Engineer: The target is a carrier domain-containing protein from Anaerobiospirillum thomasii: MEIKNFISFLEDFLRSFCDDESIKLDENTTLSELPEWSSMALVSSLTTIQSNFNVVADLDKVYSAITVGDLYKAFQ

The starting antibody Fv, numbered sequentially along each chain, is: VH: EVQLVESGGGLVQPGGSLRLSCAASGFTLSDYFMHWVRQAPGKGLEWVASILVTLGITSYADSVKGRFTISADTSKNTAYLQMNSLRAEDTAVYYCARDRDPDYPTGGFAYWGQGTLVTVSS VL: DIQMTQSPSSLSASVGDRVTITCRASQSISKQLAWYQQKPGKAPKLLIYSATKLQSGVPSRFSGSRSGTDFTLTISSLQPEDFATYYCQQLYDFPLTFGQGTKVEIK

This is the structural model for those sequences.
């Protein structure tokens, strides 16, 4: 899974999840600074990412992630 | 047709236990969040618990943490609420509910069961 | 926890009236708010999702709006079947809290 494809997918997920086409992400985006990155957005994204990329999340790394780049590493 | 049917309500003494079931049809539980919402007589709605079934991720209201357990059995397409150490204030109609859309779980609870009454009384 | 403060707690209205119900979140919840209608002895029914979007099968006299953390449900012309209790719910963070409810009664 390449990080550019992950970021694009997560961006599309959040746009759909929040009904907001203006959302933009990069690997340095701080998750807590996104009003759309709620506990509901977090847990909902896990199954969608796992299915789309055929990967498994490390939940400890997911819950400790600060940036989009950190979240990407949870699926390595 | 999506359908949710709760069962397992009844009269129980304080400190007792009860297990509620939510039998689902018309969809596969594993794709969704499932929720329990309760309503005390003459009162408003209170969210109780949720489960994201595929990952087994759960969340609880503070009023029930440590006493209630939400779970699911995908082979029976059924969600459960195990209620332990019951108190008088747990008396309510308990509803199970499902999200509107599995890819959009913040779209509200579009499907509800009929509710099952739990009465906690001496 | 995010508190949802709903007002008024009750109101009396006549058929044909414009009715407005307000829900205020204790912090930002983005657009992650739903409105429900509940009649006595029945489960709640979803009316509005994502703050402004009308659920399938719900009459167009119902609408939702948002200004910051203030959310409004409007019934443009009240019908006899609209006498019920209305709830907002935030779906931004666990716990997924409801407002206290607004009972709409016939005048």
């Amino acid at each position: 899974m390449e990080i550019k494809n992950f970021i694009s997918f997560l961006e599309d997920f959040l746009r759909s999840f929040c009904d907001d086409e203006s959302i933009k992400l990069d690997e340095n985006t701080t998750l807590s600074e996104l009003p759309e990155w709620s506990s509901m957005a977090l847990v909902s994204s896990l199954t969608t990412i796992q299915s789309n990329f055929n990967v498994v999340a490390d939940l400890d790394k997911v819950y400790s992630a600060i940036t989009v780049g950190d979240l990407y590493k949870a699926f390595q | 047709e999506v359908q949710l049917v709760e069962s397992g309500g009844g009269l129980v003494q304080p400190g007792g236990s009860l297990r509620l079931s939510c039998a689902a049809s018309g969809f596969t539980l594993s794709d969704y969040f499932m929720h329990w919402v309760r309503q005390a007589p003459g009162k408003g709605l209170e969210w109780v618990a949720s489960i994201l079934v595929t990952l087994g991720i759960t969340s609880y209201a503070d009023s029930v943490k440590g006493r209630f357990t939400i779970s699911a059995d995908t082979s029976k397409n059924t969600a459960y609420l195990q209620m332990n150490s019951l108190r008088a204030e747990d008396t309510a109609v308990y509803y199970c509910a499902r999200d509107r859309d599995p890819d959009y779980p913040t779209g509200g609870f579009a499907y509800w069961g009929q509710g099952t009454l739990v009465t906690v009384s001496s | 926890d995010i508190q949802m403060t709903q007002s008024p707690s009750s109101l009396s209205a006549s058929v044909g009236d414009r009715v407005t119900i307000t829900c205020r979140a204790s912090q930002s919840i983005s657009k992650q708010l739903a409105w429900y209608q509940q009649k006595p002895g029945k489960a709640p029914k979803l009316l509005i999702y994502s703050a402004t979007k009308l659920q399938s099968g719900v009459p167009s006299r119902f609408s939702g709006s948002r200004s910051g953390t203030d959310f409004t449900l409007t019934i443009s012309s009240l019908q006899p079947e609209d006498f019920a209790t209305y709830y907002c719910q935030q779906l931004y963070d666990f716990p997924l809290t409801f407002g206290q409810g607004t009972k709409v009664e016939i005048k």

Analyst: Every structure and binding outcome here is a computed prediction, not a measurement.

Engineer: Is H:F33N, in heavy-chain CDR-H1, expected to keep, gain or lose binding?

Analyst: Likely to keep it. H:Phe33 packs against the target's Val43, while asparagine makes no lasting contact. H:Leu55 now reaches Val43, which may compensate. The starting design remains the current lead.

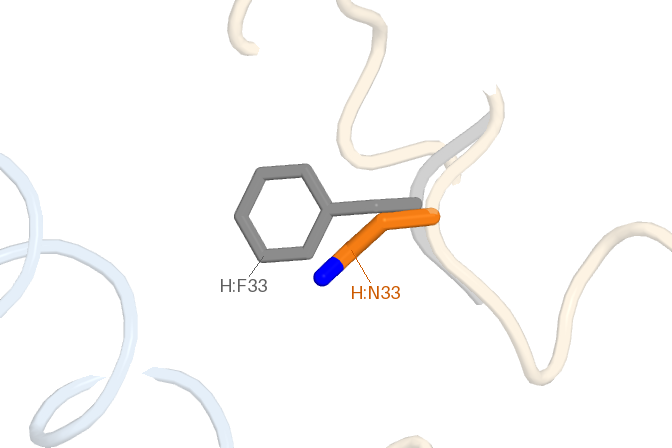
H:F33N, with no target residue near enough to draw; close-ups show old side chains in gray, new ones in orange and target residues in blue. Only one of the repeated predictions is pictured each time, with dashes for its possible hydrogen bonds; only those that persist from model to model count as bonds in the text.

Engineer: Is predicted binding gained or reduced with L:D93F, in light-chain CDR-L3?

Analyst: Sharply reduced. L:Asp93 hydrogen-bonds to both the side chain and backbone of the target's Ser39. Phenylalanine's ring can do neither, a plausible cause, though the variant has no reliable pose to inspect.

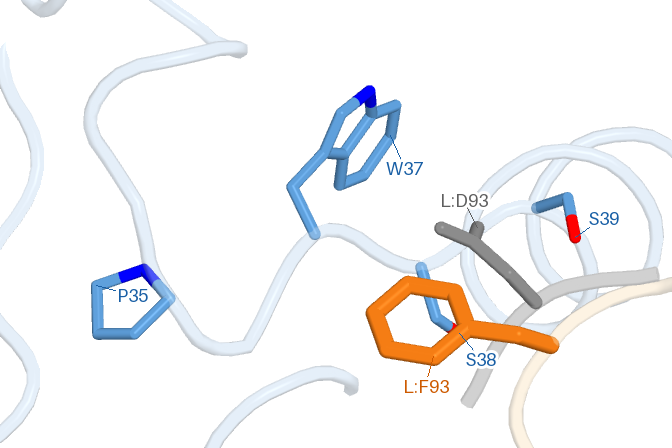
L:D93F beside target Pro35, Trp37, Ser38 and Ser39.

Engineer: Give a predicted verdict on H:D103Y/L:Y92K: tighter, looser or the same?

Analyst: Much looser. In the current lead, H:Asp103 of CDR-H3 grazes target Thr48, and L:Tyr92 hydrogen-bonds to Pro35 and Ser38. The variant's placement is uncertain, so contacts cannot explain the loss or assign it to either substitution.

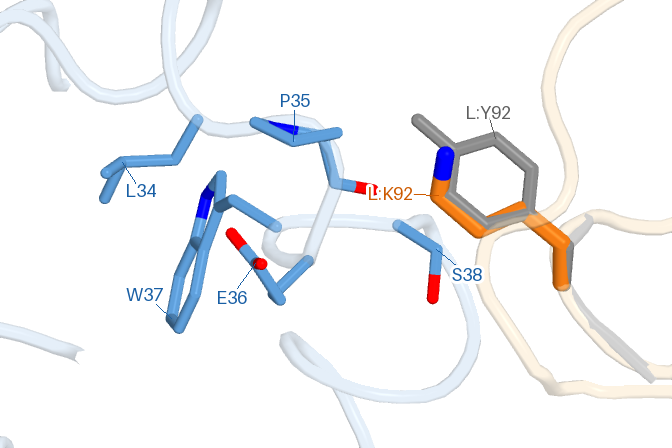
L:Y92K overlaid on the earlier pose, near target Pro35, Glu36 and Ser38.

Engineer: With H:P105N/L:L91P, would modelled binding suffer?

Analyst: Yes, badly. H:Pro105 packs on target Met40 and Ser44, whereas asparagine only brushes Phe17 and Ser44. H:Thr106 also loses Met40, which L:91 skims either way. Moving prolines may reshape both CDR3 loops, uncovering that hydrophobic methionine.

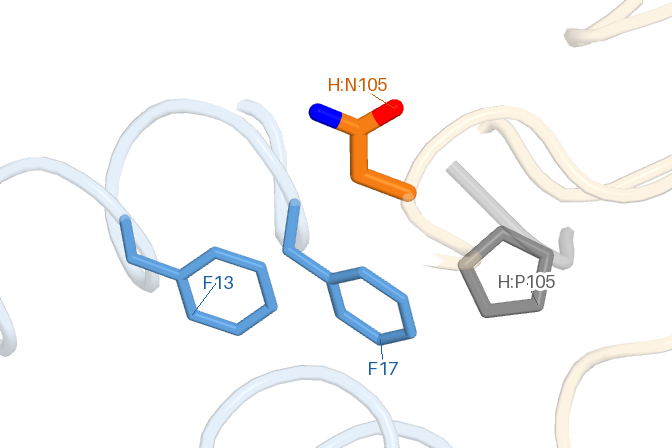
H:P105N with target Phe13 and Phe17.

Engineer: Should we expect H:F33W to keep, gain or lose binding?

Analyst: Likely to lose it. Tryptophan rests on target Val43 as phenylalanine does, but L:Tyr92 loses its hydrogen bond to the Pro35 backbone. The bulkier ring may shift the antibody without adding useful contact.

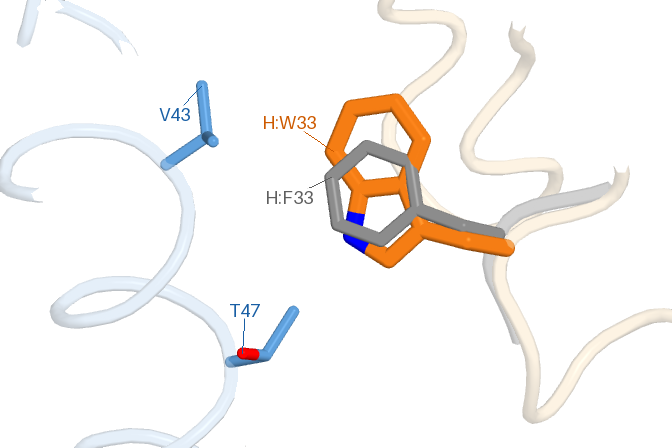
H:F33W with target Val43 and Thr47.

Engineer: Does H:Y104P/L:F94L raise or reduce predicted binding?

Analyst: Neither; it's about unchanged. H:Tyr104 hardly reaches target Ser16, while proline packs on Ser44. L:Leu94 preserves phenylalanine's Met40 packing and backbone hydrogen bond to Ser39. Gains and losses elsewhere seem to cancel, and the current lead stands.

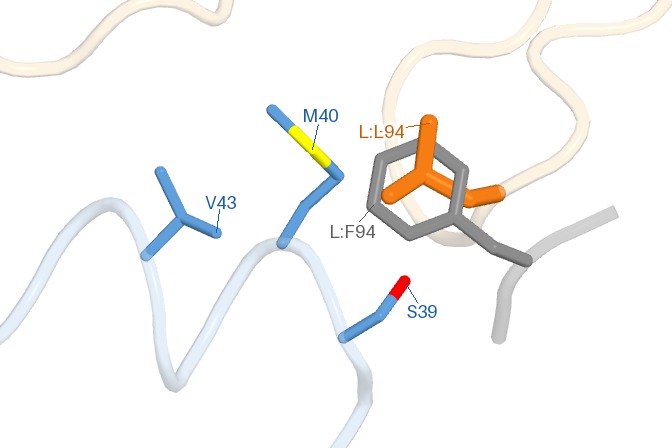
L:F94L with target Ser39, Met40 and Val43.

Engineer: What is the predicted verdict on L:Q32Y, in CDR-L1?

Analyst: Looser. Tyrosine keeps glutamine's packing on target Phe17 and adds a hydrogen bond to its backbone, so the contacts don't account for the decline.

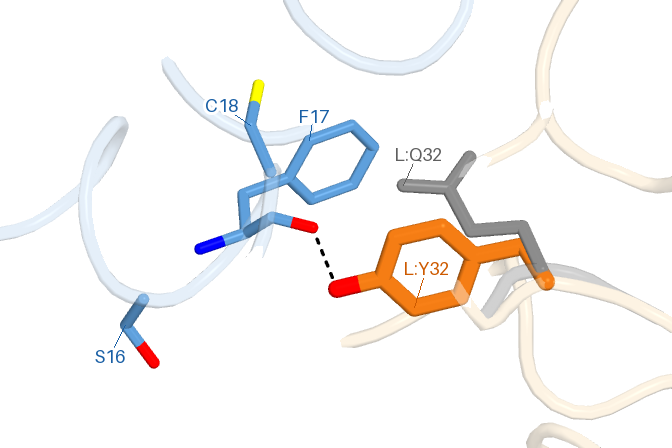
L:Q32Y with target Ser16, Phe17 and Cys18.

Engineer: Would H:F33L/H:D103Y hurt modelled binding?

Analyst: No, it would improve, and this design becomes the current lead. H:Leu33 reaches target Met40 as well as Val43, and H:Tyr103 packs on Ser51 where aspartate only grazed Thr48. In CDR-H2, H:Thr54 gains a hydrogen bond to Gln50. Leucine may fit the hydrophobic helix face better than a ring, but the substitutions share the credit.

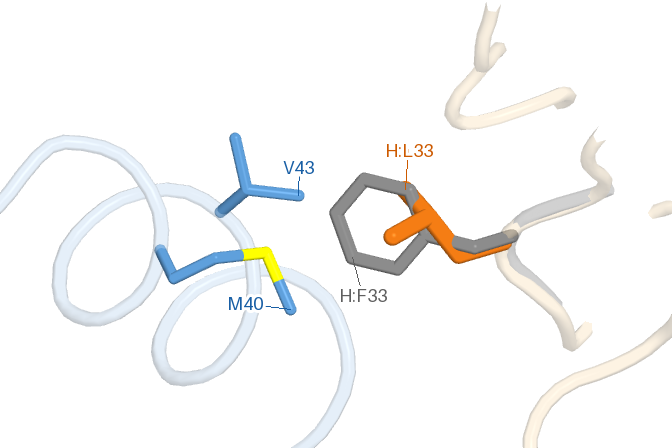
H:F33L with target Met40 and Val43.

Engineer: Is H:Y104F/L:L91V expected to keep, gain or lose binding?

Analyst: Likely to lose it. Both positions make only glancing contacts before and after. The damage looks indirect: H:Leu33 leaves target Val43, H:Leu52 leaves Leu46, and the H:Thr54 bond to Gln50 disappears.

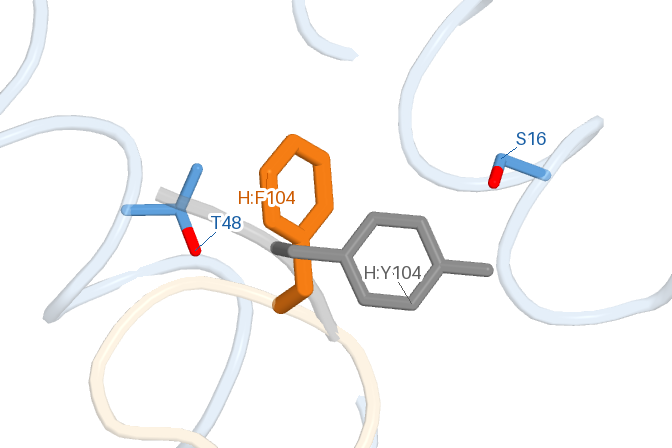
H:Y104F with target Ser16 and Thr48.

Engineer: Is computed binding gained or reduced with H:P102L/L:D93T?

Analyst: Reduced. H:Leu102 packs on target Ser51, which proline only skims. L:Thr93 keeps one hydrogen bond to Ser39 but loses aspartate's bond to its backbone and the Ser38 packing. That fits a preference for aspartate, though losing the proline may matter too.

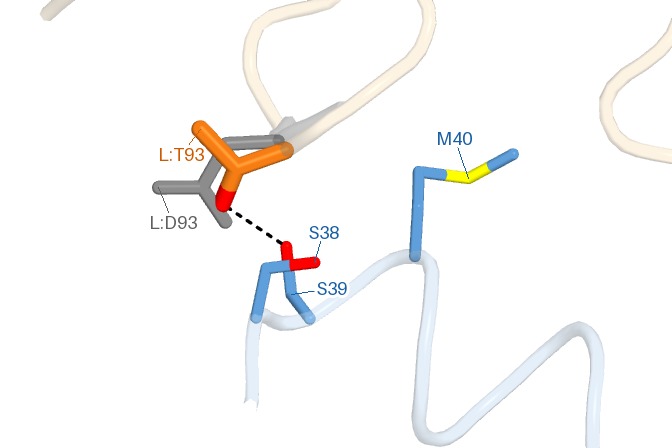
L:D93T with target Ser38, Ser39 and Met40.

Engineer: And H:P102R alone: tighter, looser or the same in the prediction?

Analyst: Looser. Arginine, like proline, scarcely meets target Thr47 and Ser51, and H:Leu52 loses Leu46, as it does in the H:Leu102 design. Proline's value may lie in holding the shape of CDR-H3.

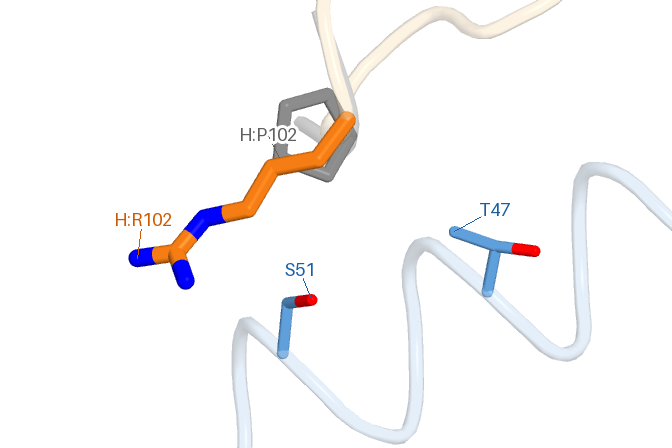
H:P102R with target Thr47 and Ser51.

Engineer: If H:L33R were made, would predicted binding suffer?

Analyst: Yes, severely. Arginine hydrogen-bonds to target Ser44 but abandons leucine's packing on Met40 and Val43, and H:Thr106 loses Met40 too. Since small, neutral asparagine is tolerated in the starting design, a long charged side chain beside this hydrophobic patch is the likely problem.

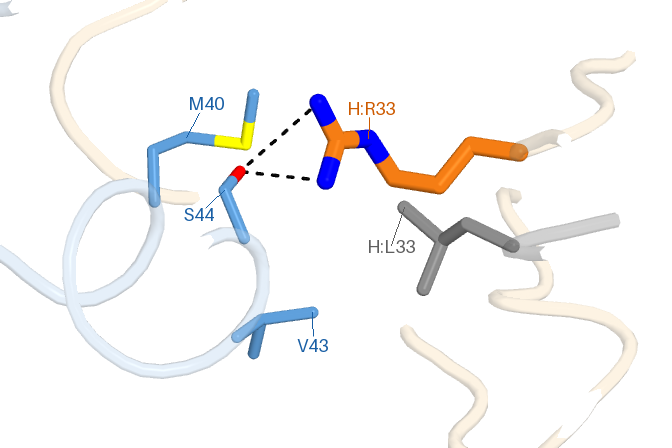
H:L33R with target Met40, Val43 and Ser44.

Engineer: Is L:Q32K likely to keep, gain or lose binding?

Analyst: Likely to lose a great deal. In the current lead, glutamine both packs on target Phe17 and hydrogen-bonds to its backbone; lysine only packs. Heavy-chain contacts with Val43, Leu46 and Gln50 also go, despite a new salt bridge from L:Lys31 to Asp19. With tyrosine also disfavored, glutamine's size and neutral amide seem to suit this spot.

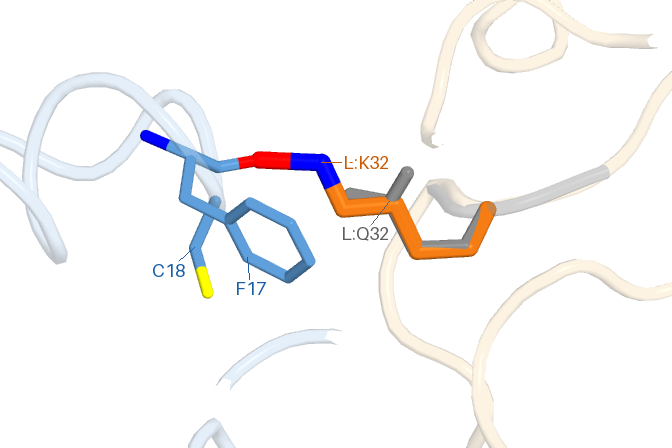
L:Q32K with target Phe17 and Cys18.

Engineer: Does modelled binding rise or fall with H:T54G/L:F94R?

Analyst: It falls steeply. H:Gly54 has no hydroxyl to bond with target Gln50. L:Arg94 adds a hydrogen bond to Ser39 but loses phenylalanine's Val43 packing and brings charge beside Met40, from which H:Leu33 withdraws. Either substitution could be responsible.

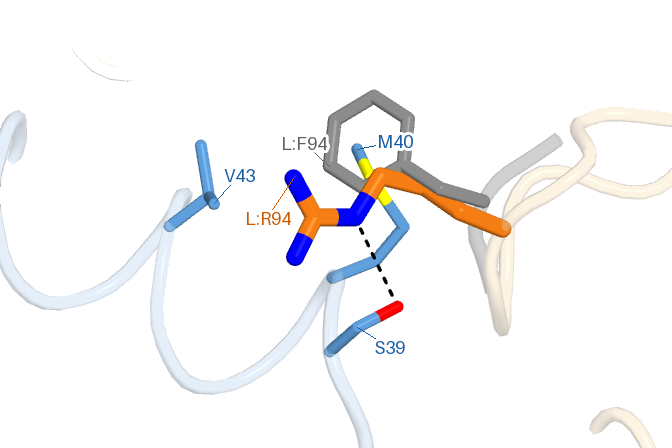
L:F94R with target Ser39, Met40 and Val43.

Engineer: Give a predicted verdict on H:L55V.

Analyst: Tighter, making it the current lead. Valine keeps leucine's contact with target Leu46 and trades Ala57 for the larger Leu59. H:Leu52 gains Thr47 and H:Ile57 gains Val43, so the shorter side chain may let CDR-H2 settle against the helices. That apparently outweighs lost contacts with Met40, Cys18 and Asp19.

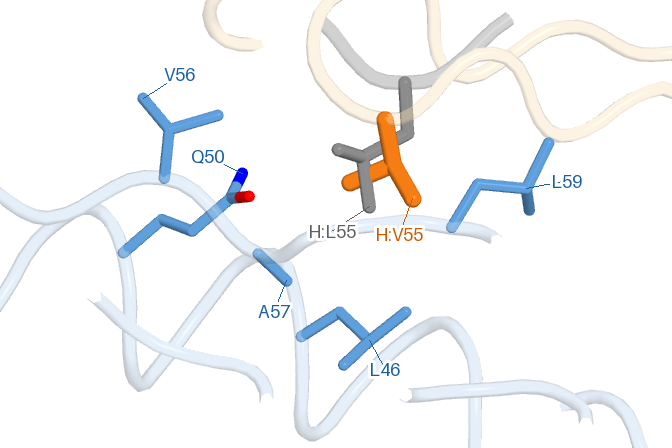
H:L55V with target Leu46, Ala57 and Leu59.

Engineer: Would predicted binding suffer with H:R100W/L:Y92K?

Analyst: No, it would improve, and this is now the current lead. L:Lys92 replaces tyrosine's hydrogen bond to target Glu36 with a salt bridge, keeping the backbone bonds to Ser38 and Met40. L:Ser28 also bonds to Glu36. Charge pairing with this acidic loop plausibly helps, though H:100, which has no stable target contact before or after, could act indirectly. L:Y92K fares poorly with H:D103Y in the starting design, so context evidently matters.

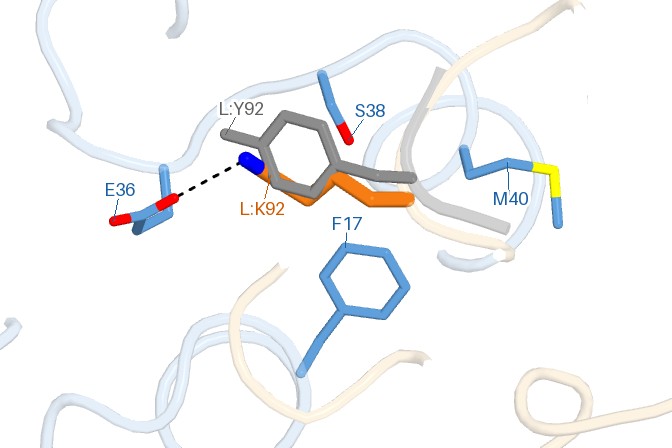
L:Y92K with target Phe17, Glu36, Ser38 and Met40.

Engineer: Is H:V55F/L:S30Y expected to keep, gain or lose binding?

Analyst: Likely to lose it heavily. H:Phe55 adds target Thr47, Gln50 and Ala57 to valine's contacts, and L:Tyr30 adds Glu36 to serine's Cys18. Yet the hydrogen bonds from H:Thr54 to Gln50 and L:Ser28 to Glu36 vanish. The rings may crowd out their polar neighbors.

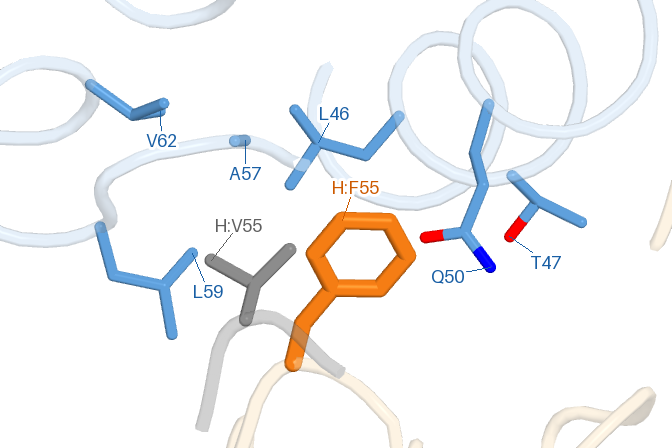
H:V55F with target Leu46, Thr47, Gln50, Ala57 and Leu59.

Engineer: Is predicted binding gained or reduced with H:T54V/L:K92Y?

Analyst: Greatly reduced. H:Val54 has threonine's shape without its hydroxyl and loses the bond to target Gln50. L:Tyr92 keeps the backbone bonds and reaches Phe17, but the Glu36 salt bridge goes, along with L:Ser28's bond. Two polar anchors disappear together, so their shares cannot be separated.

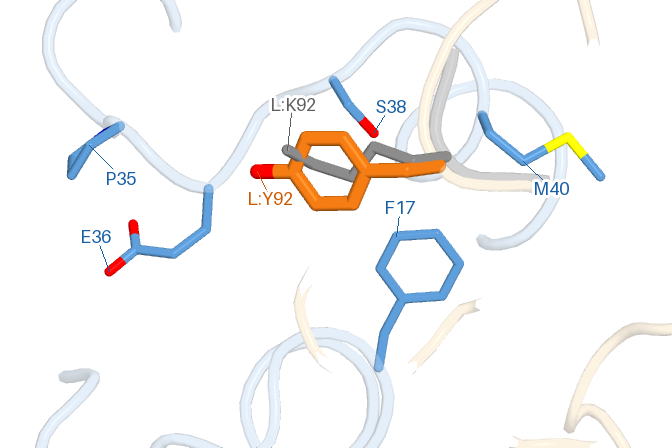
L:K92Y with target Phe17, Glu36, Ser38 and Met40.

Engineer: Which design is best overall?

Analyst: The one carrying H:F33L/H:L55V/H:R100W/H:D103Y/L:Y92K, with a confidently modelled interface and far better predicted binding than the start: VH: EVQLVESGGGLVQPGGSLRLSCAASGFTLSDYLMHWVRQAPGKGLEWVASILVTVGITSYADSVKGRFTISADTSKNTAYLQMNSLRAEDTAVYYCARDWDPYYPTGGFAYWGQGTLVTVSS VL: DIQMTQSPSSLSASVGDRVTITCRASQSISKQLAWYQQKPGKAPKLLIYSATKLQSGVPSRFSGSRSGTDFTLTISSLQPEDFATYYCQQLKDFPLTFGQGTKVEIK

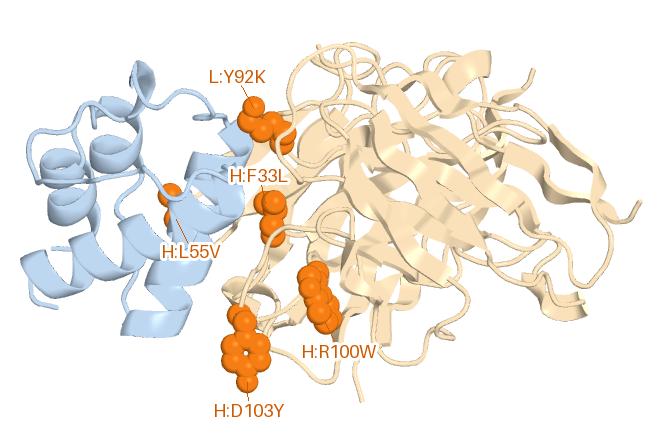
The final complex, with the target pale blue, the binder pale orange and substituted side chains as orange spheres.

Engineer: What does this target want from a binder?

Analyst: The predictions favor modest hydrophobic side chains on its helices: H:Leu33 against Met40 and Val43, H:Val55 against Leu46 and Leu59, and H:Ile57 against Val43. L:Phe94, L:Leu96 and H:Thr106 complete the cover over Met40, and leucine also appears acceptable at L:94.

Around that core they favor matched polar partners: H:Thr54 for Gln50, L:Gln32 for the Phe17 backbone, L:Asp93 for Ser39, and positive charges for the acidic loop residues, L:Lys92 for Glu36 and framework L:Arg66 for Asp19. They also favor keeping the prolines at H:102 and H:105.

They disfavor positive charge beside Met40 or Phe17, larger rings at H:33 or L:32, and probably rings at H:55 or L:30. Extra contacts tend not to pay when they displace those polar anchors.